Minibinder variants against a PqqD family protein from Actinomycetes

Target sequence: MPLHRERGVDVTVNPDGWLVLRCGQTGEEHFYPPPFTVAWIALQRWGGNPHLATDEIAEMWQEDRSETFTAVEKWLDELRSAGLIRDDLS

Starting binder sequence: MIDEIFKKLEKFLKEQLGEENFKKIEPMLKALKKLIKDYFDVVKNNPPDSEEIRKKVKRMRESISGLIKLIAYYVKILLQ

Modelled complex:
Amino acid sequence: MPLHRERGVDVTVNPDGWLVLRCGQTGEEHFYPPPFTVAWIALQRWGGNPHLATDEIAEMWQEDRSETFTAVEKWLDELRSAGLIRDDLS
Amino acid sequence: MIDEIFKKLEKFLKEQLGEENFKKIEPMLKALKKLIKDYFDVVKNNPPDSEEIRKKVKRMRESISGLIKLIAYYVKILLQ
Repeated sequence: MPLHRERGVDVTVNPDGWLVLRCGQTGEEHFYPPPFTVAWIALQRWGGNPHLATDEIAEMWQEDRSETFTAVEKWLDELRSAGLIRDDLS
Repeated sequence: MIDEIFKKLEKFLKEQLGEENFKKIEPMLKALKKLIKDYFDVVKNNPPDSEEIRKKVKRMRESISGLIKLIAYYVKILLQ
């Protein structure tokens, strides 16, 4: 199922490339360095599909696909735990 | 020299992307230029023999590398 940002989460990319996810309910800000900004943008471009986003990232940088997917999924689990993203499963 | 390199890079990117698309990445290019200048200032002004300085330099190199990759990714999708 596609991944989506949670309701009320604001997304900003700072000029230095850092990704900022702000929970509108708590005001809490979560900062991630530029490689995660690439992952976030790739996720949006591929409709929230982490496999397709990973394929694009690994291909573009000539990196190991399995290691890339593991890093992306670990990060996505952190975002889920922080209430910043959701699956569309019901 | 950093200023001259970036002037040439900006001219090239304007030619490839057009002015409208170039403006979408221009803030990140300015941030990258500042980060690179800050990196060289740190290296120039600090002896390389402390663990603290080596860690700082490593983190700055990682930040520069990450931002370059992000800019390249933006350029890729803007050219599609």

All structures were computed, and every statement about binding is a prediction from a modelled interface, not a measurement.

1. The first trial put tyrosine in place of Ile77, a residue on the binder's third helix that lay against the target's Arg45. Predicted affinity fell sharply, and the starting design remained the incumbent. The variant had no reliable placement on the target, which suggested too little room here for an aromatic ring.

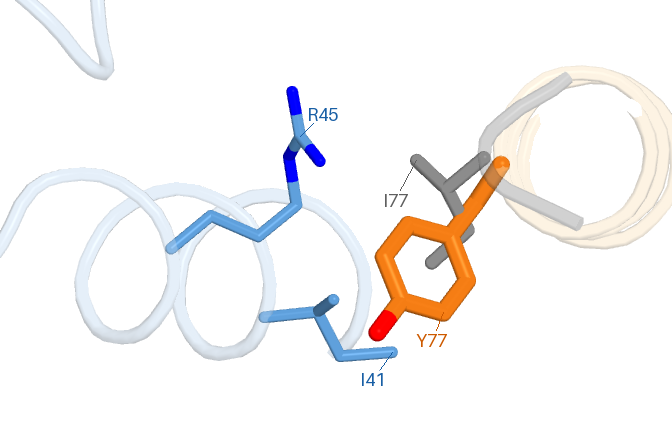
Tyrosine (orange) in place of Ile77 (gray), with target residues Ile41 and Arg45 (blue). Each close-up shows one of several predicted models, with close polar atoms joined by dashes; the text counts only contacts that most of the models share.

2. This trial combined valine in place of Pro27 and serine in place of Ala31 on helix 2 with alanine in place of Leu67 and valine in place of Ile77 on helix 3. Pro27 had touched the target's Pro15, Ala31 and Leu67 its Asp16, and Ile77 its Arg45. A large fall in predicted affinity followed. No dependable complex emerged, perhaps because the shorter helix 3 side chains covered less of the target.

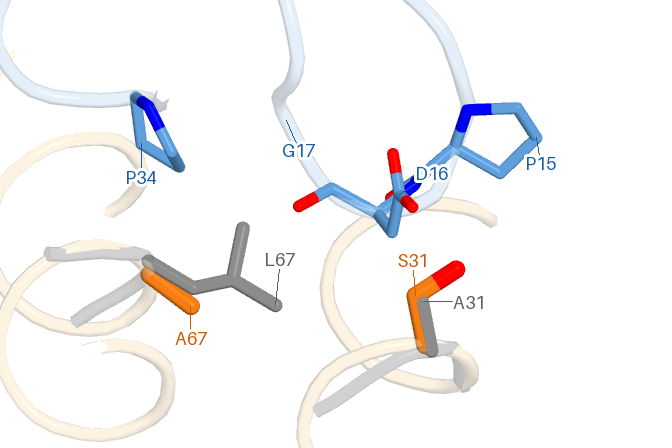
Serine in place of Ala31 and alanine in place of Leu67, overlaid on the incumbent's pose near target Pro15 and Asp16.

3. Glutamine went in place of Leu35, a helix 2 residue with no consistent target contact. Predicted affinity rose, and the variant became the incumbent. Gln35 only grazed the target's Asp16. An amide may have suited that acidic neighbor better, though so light a contact hardly explained the gain.

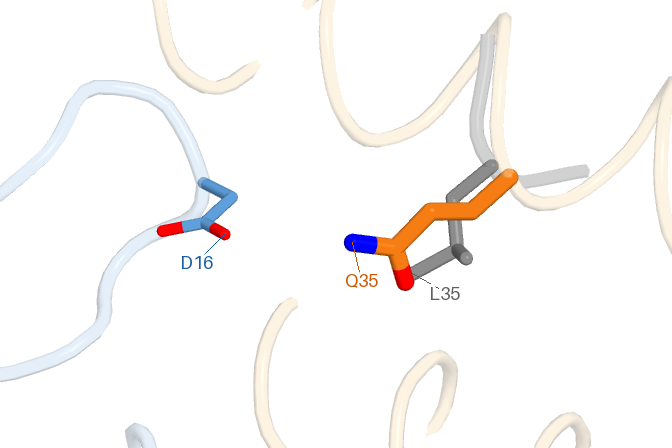
Glutamine in place of Leu35, beside target Asp16.

4. Helix 3 received lysine in place of Leu67, glycine in place of Lys69 and valine in place of Leu70. Leu67 had brushed the target's Asp16, Gly17 and Pro34, Lys69 had rested on its Trp61, and Leu70 had covered its Gly17, Pro34, Thr37 and Val38. Predicted affinity fell far below the incumbent's. The binding geometry was uncertain; glycine may have loosened the helix while valine left a gap.

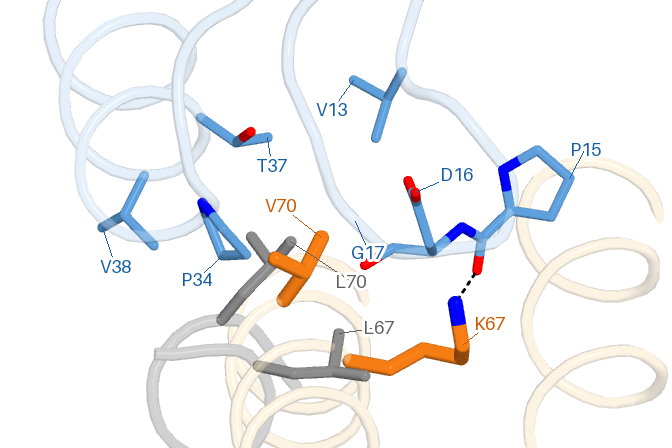
Valine in place of Leu70 and lysine in place of Leu67, near target Asp16, Pro34 and Val38.

5. The binder's C-terminal end took leucine in place of Lys76, phenylalanine in place of Ile77 and lysine in place of Gln80. Lys76 had formed a salt bridge with the target's Glu56 and touched its Met60, while Ile77 lay against its Arg45 and Gln80 hydrogen-bonded to that arginine. Predicted affinity fell steeply. The variant could not be placed reliably, possibly owing to the lost charge pair, a ring at 77 or a positive charge near the arginine.

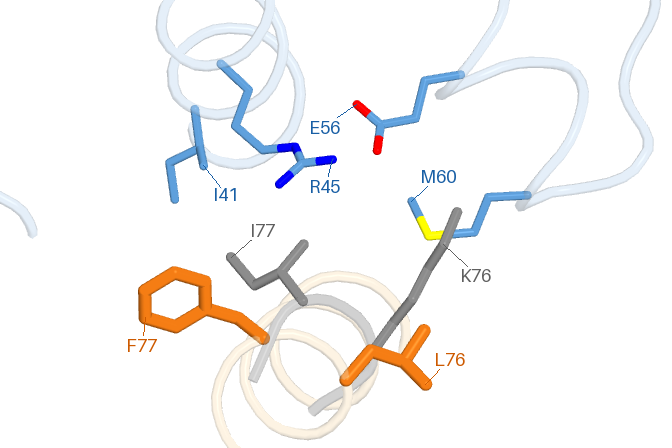
Phenylalanine in place of Ile77 and leucine in place of Lys76, with target Arg45, Glu56 and Met60.

6. The mutations were proline in place of Leu67, aspartate in place of Leu70 and valine in place of Gln80. Both leucines had sat by the target's Gly17 and Pro34, and the glutamine had hydrogen-bonded to its Arg45. The fall in predicted affinity was large, with no settled binding mode. Proline tends to break helices and burying aspartate is costly, so either could have contributed.

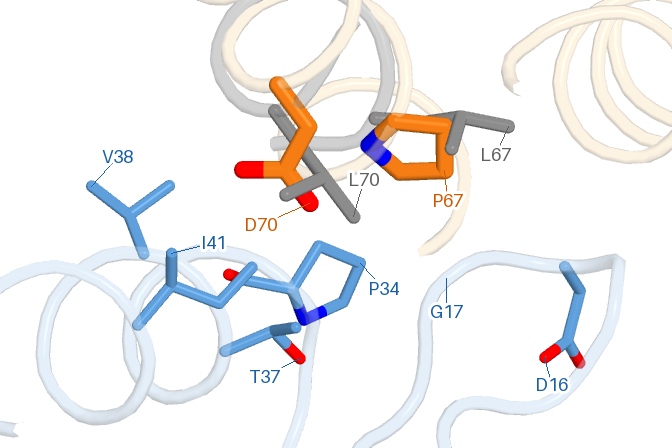
Aspartate in place of Leu70 and proline in place of Leu67, superimposed on the incumbent's pose by target Gly17, Pro34 and Val38.

7. Helix 3 took phenylalanine in place of Tyr73 and isoleucine in place of Tyr74. Tyr73 had nestled against the target's Val38, Ile41, Ala42, Glu56 and Met60, hydrogen-bonding to its Arg45 and Glu56; Tyr74 had touched its Ile41. Predicted affinity rose, and both mutations were carried forward. The new residues kept that packing, and binder Met28 reached target Gly17, although the hydrogen bonds and binder Lys76's salt bridge disappeared. The hydroxyl at 73 therefore seemed dispensable, but neither mutation could be credited alone.

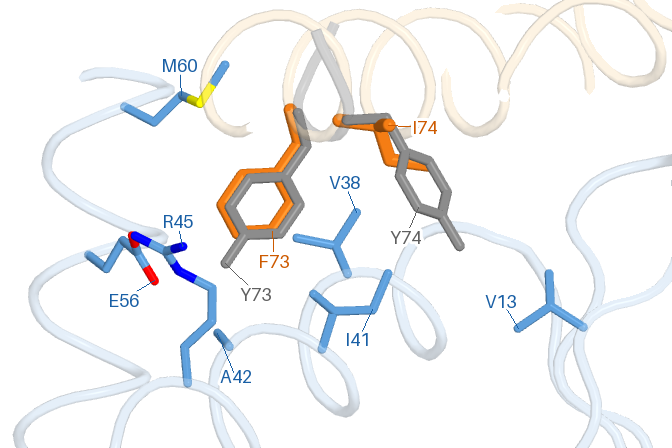
Phenylalanine in place of Tyr73 and isoleucine in place of Tyr74, with target Val38, Ile41 and Met60.

8. Tyrosine in place of Lys69 accompanied glutamine in place of Phe73. The lysine had leaned on the target's Trp61 and paired with its Glu63, and the ring had occupied the target patch around Val38, Ile41 and Met60. Predicted affinity dropped heavily. No trustworthy arrangement was found, plausibly because a flexible amide could not replace the ring on that largely nonpolar surface.

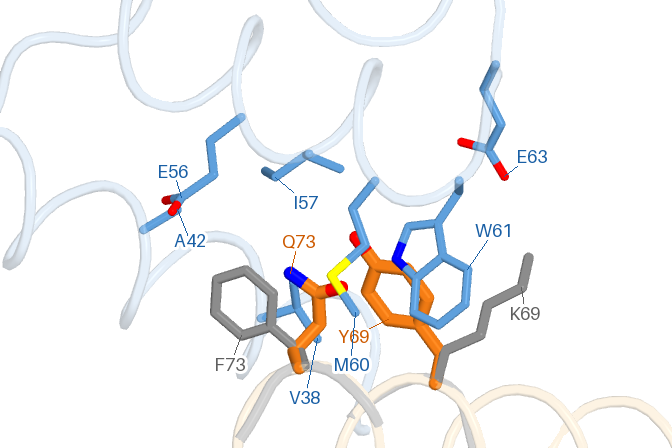
Tyrosine in place of Lys69 and glutamine in place of Phe73, overlaid on the incumbent's pose near target Val38, Met60 and Trp61.

9. This variant had arginine in place of Pro27, serine in place of Ala31 and phenylalanine in place of Leu70. The old residues had touched, respectively, the target's Pro15, its Asp16 and its surface around Thr37. Predicted affinity fell a long way. Yet those contacts survived, Ser31 added a hydrogen bond to target Asp16, and Phe70 reached target Val13. Binder Met28 left target Gly17, but the contacts did not account for so large a loss.

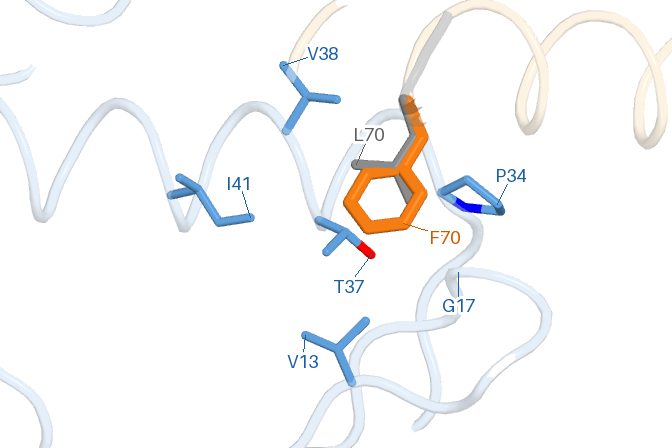
Phenylalanine in place of Leu70, with target Val13, Gly17, Thr37 and Val38.

10. Tyrosine in place of Leu70 was paired with valine in place of Phe73, changing two residues that had covered adjoining patches around the target's Val38. The result was a steep fall in predicted affinity. The binder's position became uncertain; valine was probably too small to stand in for the ring, and a hydroxyl at 70 may have been hard to bury.

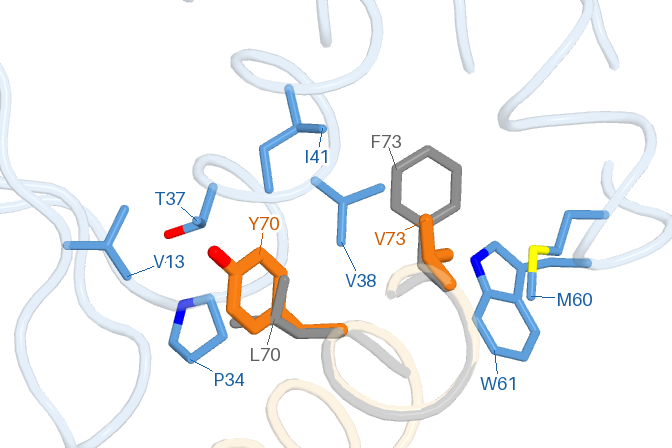
Tyrosine in place of Leu70 and valine in place of Phe73, set on the incumbent's pose by target Thr37, Val38 and Met60.

11. Helix 3 received histidine in place of Leu67, leucine in place of Lys69 and glutamine in place of Lys76. Leu67 had skimmed the target around Asp16, Lys69 had engaged its Trp61 and Glu63, and Lys76 had touched its Met60. Predicted affinity fell sharply, and no clear complex formed. A more polar residue at 67, or the removal of two positive charges facing an acidic surface, may have been responsible.

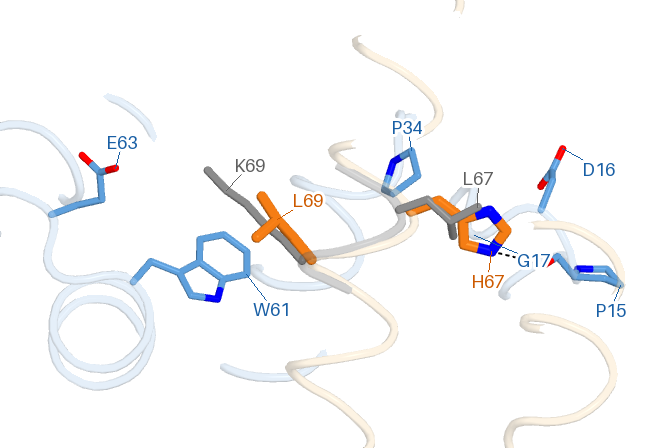
Histidine in place of Leu67 and leucine in place of Lys69, with target Asp16, Trp61 and Glu63.

12. The only mutation was leucine in place of Ile74, which had rested against the target's Ile41. Predicted affinity was essentially unchanged, so the incumbent stayed. Leu74 met the same residue more lightly, suggesting that close packing there mattered little.

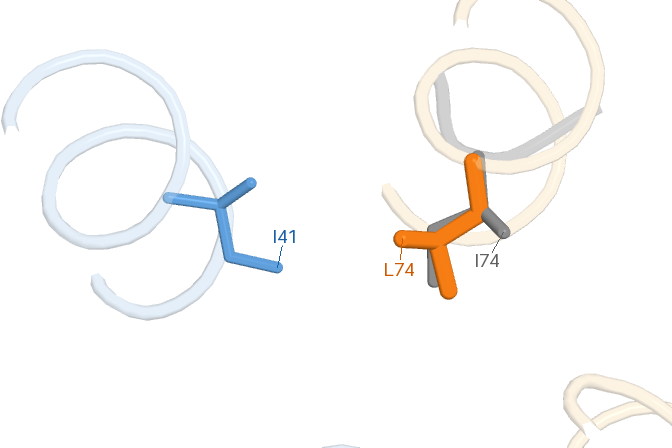
Leucine in place of Ile74, beside target Ile41.

13. This trial brought histidine in place of Met28, isoleucine in place of Val57, phenylalanine in place of Leu70 and tyrosine in place of Phe73. Met28, on helix 2, had touched the target's Gly17, Leu70 and Phe73 had flanked its Val38, and Val57 had made no lasting contact. Predicted affinity rose, giving a new incumbent. His28 lay against target Pro15 and hydrogen-bonded to the backbone there and at Asn14. Phe70 exchanged target Pro34 for Val13, Tyr73 regained hydrogen bonds to target Arg45 and Glu56, and Ile57 stayed off the interface. The added hydrogen bonds may have helped, although no mutation was isolated.

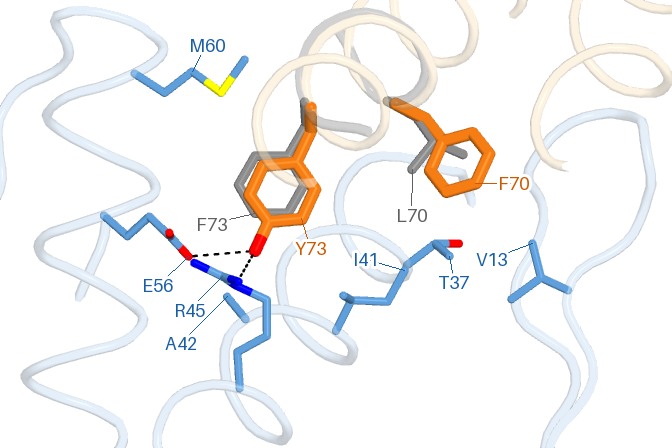
Tyrosine in place of Phe73 and phenylalanine in place of Leu70, with target Val13, Arg45 and Glu56.

14. Glutamine went in place of Pro27, by then only grazing the target's Pro15, and isoleucine in place of Phe70, which had covered its Val13, Gly17, Thr37 and Val38. Predicted affinity fell greatly. Gln27 found no regular partner, and Ile70 kept only target Gly17 and Thr37. Binder His28 shifted from target Pro15 to Val13, while binder Ser63 hydrogen-bonded to the backbone of target Asp16. A beta-branched residue at 70 probably filled the site poorly.

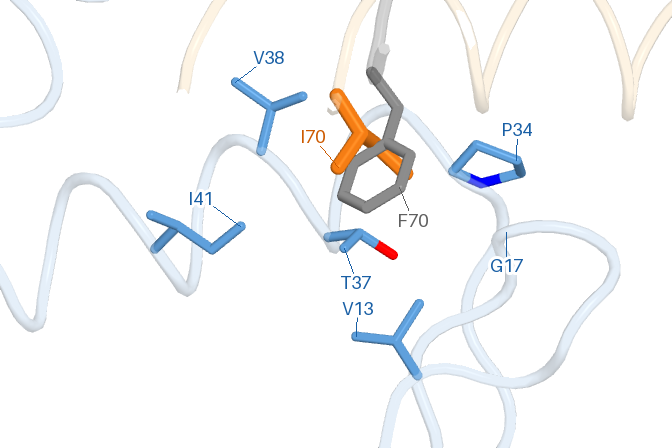
Isoleucine in place of Phe70, with target Val13, Gly17, Thr37 and Val38.

15. Isoleucine was put in place of each of His28, Leu67 and Ala72. His28 had hydrogen-bonded to the target's backbone at Asn14 and Pro15, Leu67 had touched its Asp16, and Ala72, on helix 3, had brushed its Met60 and Trp61. Predicted affinity fell. Ile28 settled on target Asp16, the other new isoleucines made only glancing contacts, and binder Gln80 lost its bond to target Arg45. Losing histidine's hydrogen bonds may have outweighed a new one from the backbone of binder Lys69 to target Trp61.

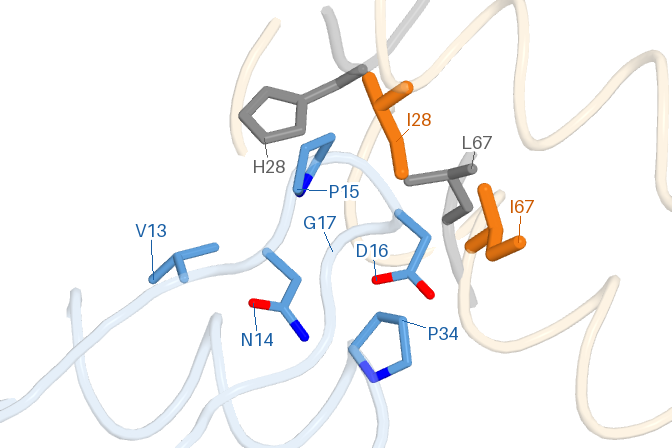
Isoleucine in place of His28 and of Leu67, near target Asn14, Pro15 and Asp16.

16. Lysine in place of Leu67 came with valine in place of Ile74. The leucine had lain on the target's Asp16, and the isoleucine had just reached its Ile41. Predicted affinity ended far lower, with no dependable binding mode. Position 67 seemed to prefer leucine's nonpolar bulk despite the nearby acid, though valine's share was unknown.

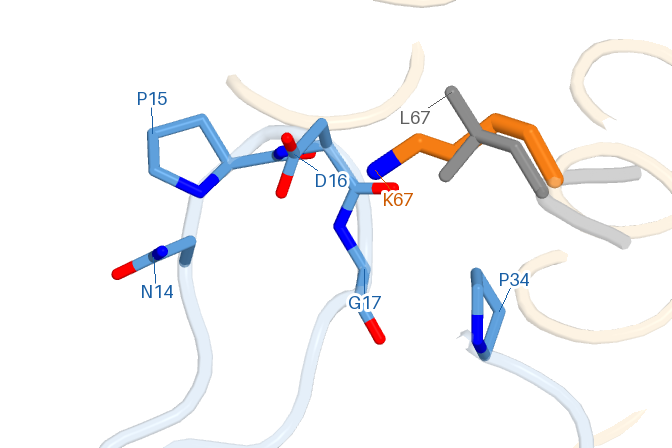
Lysine in place of Leu67, overlaid on the incumbent's pose near target Asp16, Gly17 and Pro34.

17. Methionine went in place of His28, which had bonded to the target's loop at Asn14 and Pro15, and histidine in place of Tyr73, which had spanned its Val38, Ile41 and Met60 patch. There was a large fall in predicted affinity, and the placement was unreliable. Earlier incumbents had tolerated Met28, so the smaller, more polar ring at 73 was the likelier cause.

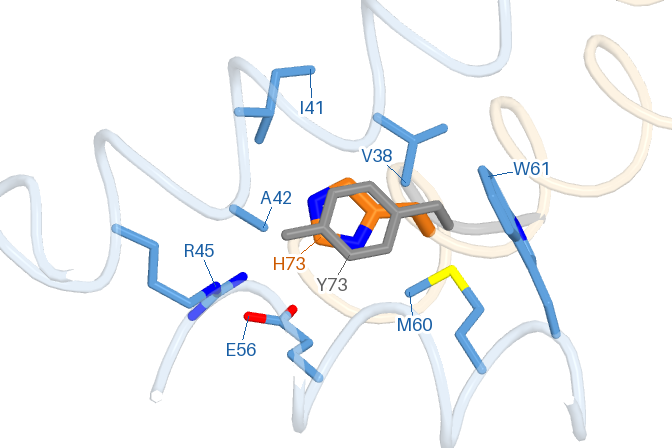
Histidine in place of Tyr73, with target Val38, Ile41, Glu56 and Met60.

18. Helix 3 took isoleucine in place of Lys69, leucine in place of Phe70 and leucine in place of Ile77. These had touched, in order, the target's Trp61, its surface around Val13 and Thr37, and its Arg45. Predicted affinity rose, and this variant became the incumbent. Ile69 met target Met60, Leu70 covered target Gly17, Thr37 and Val38, and Leu77 stayed on target Arg45. Binder Pro27 returned to target Pro15, Tyr73 hydrogen-bonded to the backbone of target Ala42, and Lys76 traded target Met60 for a salt bridge with Glu59, while binder Gln80 lost its hydrogen bond. Together the aliphatic residues may have seated the helix better.

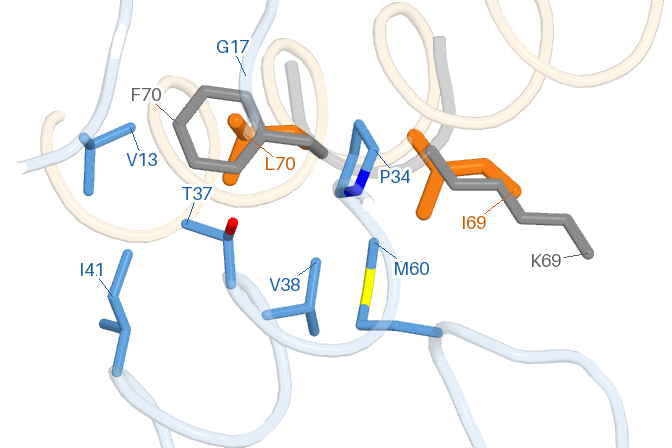
Leucine in place of Phe70 and isoleucine in place of Lys69, with target Thr37, Val38 and Met60.

19. The mutations were phenylalanine in place of Val42, lysine in place of Ile69, phenylalanine in place of Leu70 and isoleucine in place of Leu77. Binder Val42, on helix 2, had no persistent target contact; the others had touched the target's Met60, Thr37 patch and Arg45. Predicted affinity fell, and the incumbent stood. Lys69 engaged target Trp61 and Glu63, Phe70 reached target Val13, and Phe42 stayed off the interface. Reversing trial 18 erased its new contacts with target Pro15, Ala42 and Glu59, a likely reason, although Phe42 could also have mattered.

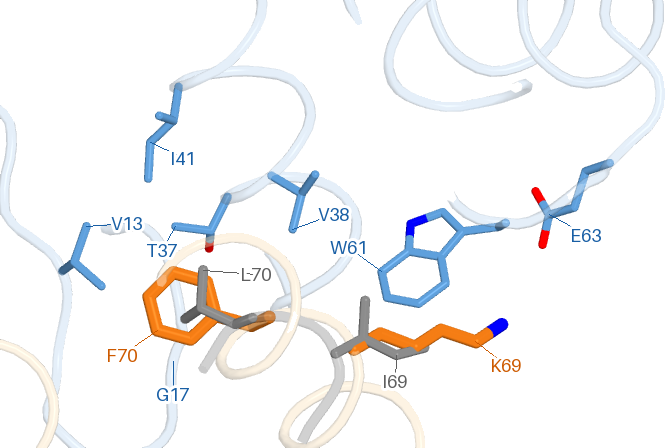
Phenylalanine in place of Leu70 and lysine in place of Ile69, with target Val13, Trp61 and Glu63.

The best design came from trial 18, with predicted affinity far above that of the start and a confidently modelled interface. It differed from the start by carrying His28, Gln35, Ile57, Ile69, Ile74 and Leu77.

Final binder sequence: MIDEIFKKLEKFLKEQLGEENFKKIEPHLKALKKQIKDYFDVVKNNPPDSEEIRKKIKRMRESISGLIILIAYIVKLLLQ

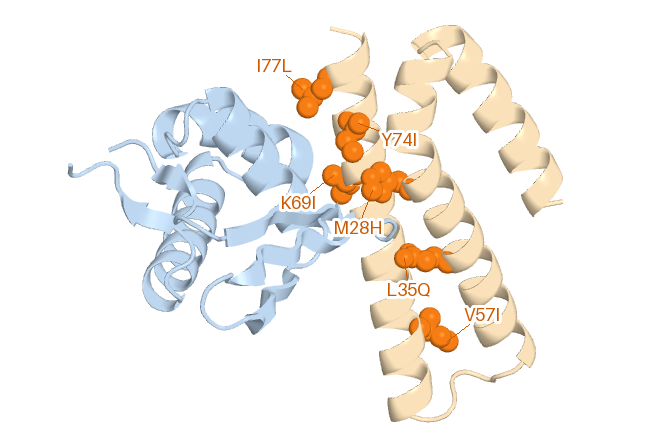
The final complex, with the target pale blue, the binder pale orange and side chains that differ from the start as orange spheres.

The predictions favored an interface carried by binder helix 3. Position 73 called for tyrosine or phenylalanine against the target's Val38, Ile41, Ala42 and Met60. Position 70 suited leucine over the target's Gly17, Thr37 and Val38, with phenylalanine workable in some combinations. Around these, the favored binder had leucine at 67, isoleucine at 69, lysine at 76 near the target's glutamates, and leucine or isoleucine at 74 and 77. On helix 2, it had Pro27, Ala31 and a hydrogen-bonding His28 against the target's Pro15, with Gln35 near its Asp16.

The predictions disfavored aromatic rings at 77, smaller or more polar residues at 73, beta-branched or polar residues at 70, and replacement of Leu67. Except for tyrosine at 77, these cautions rested on combined mutations and so remained inferences.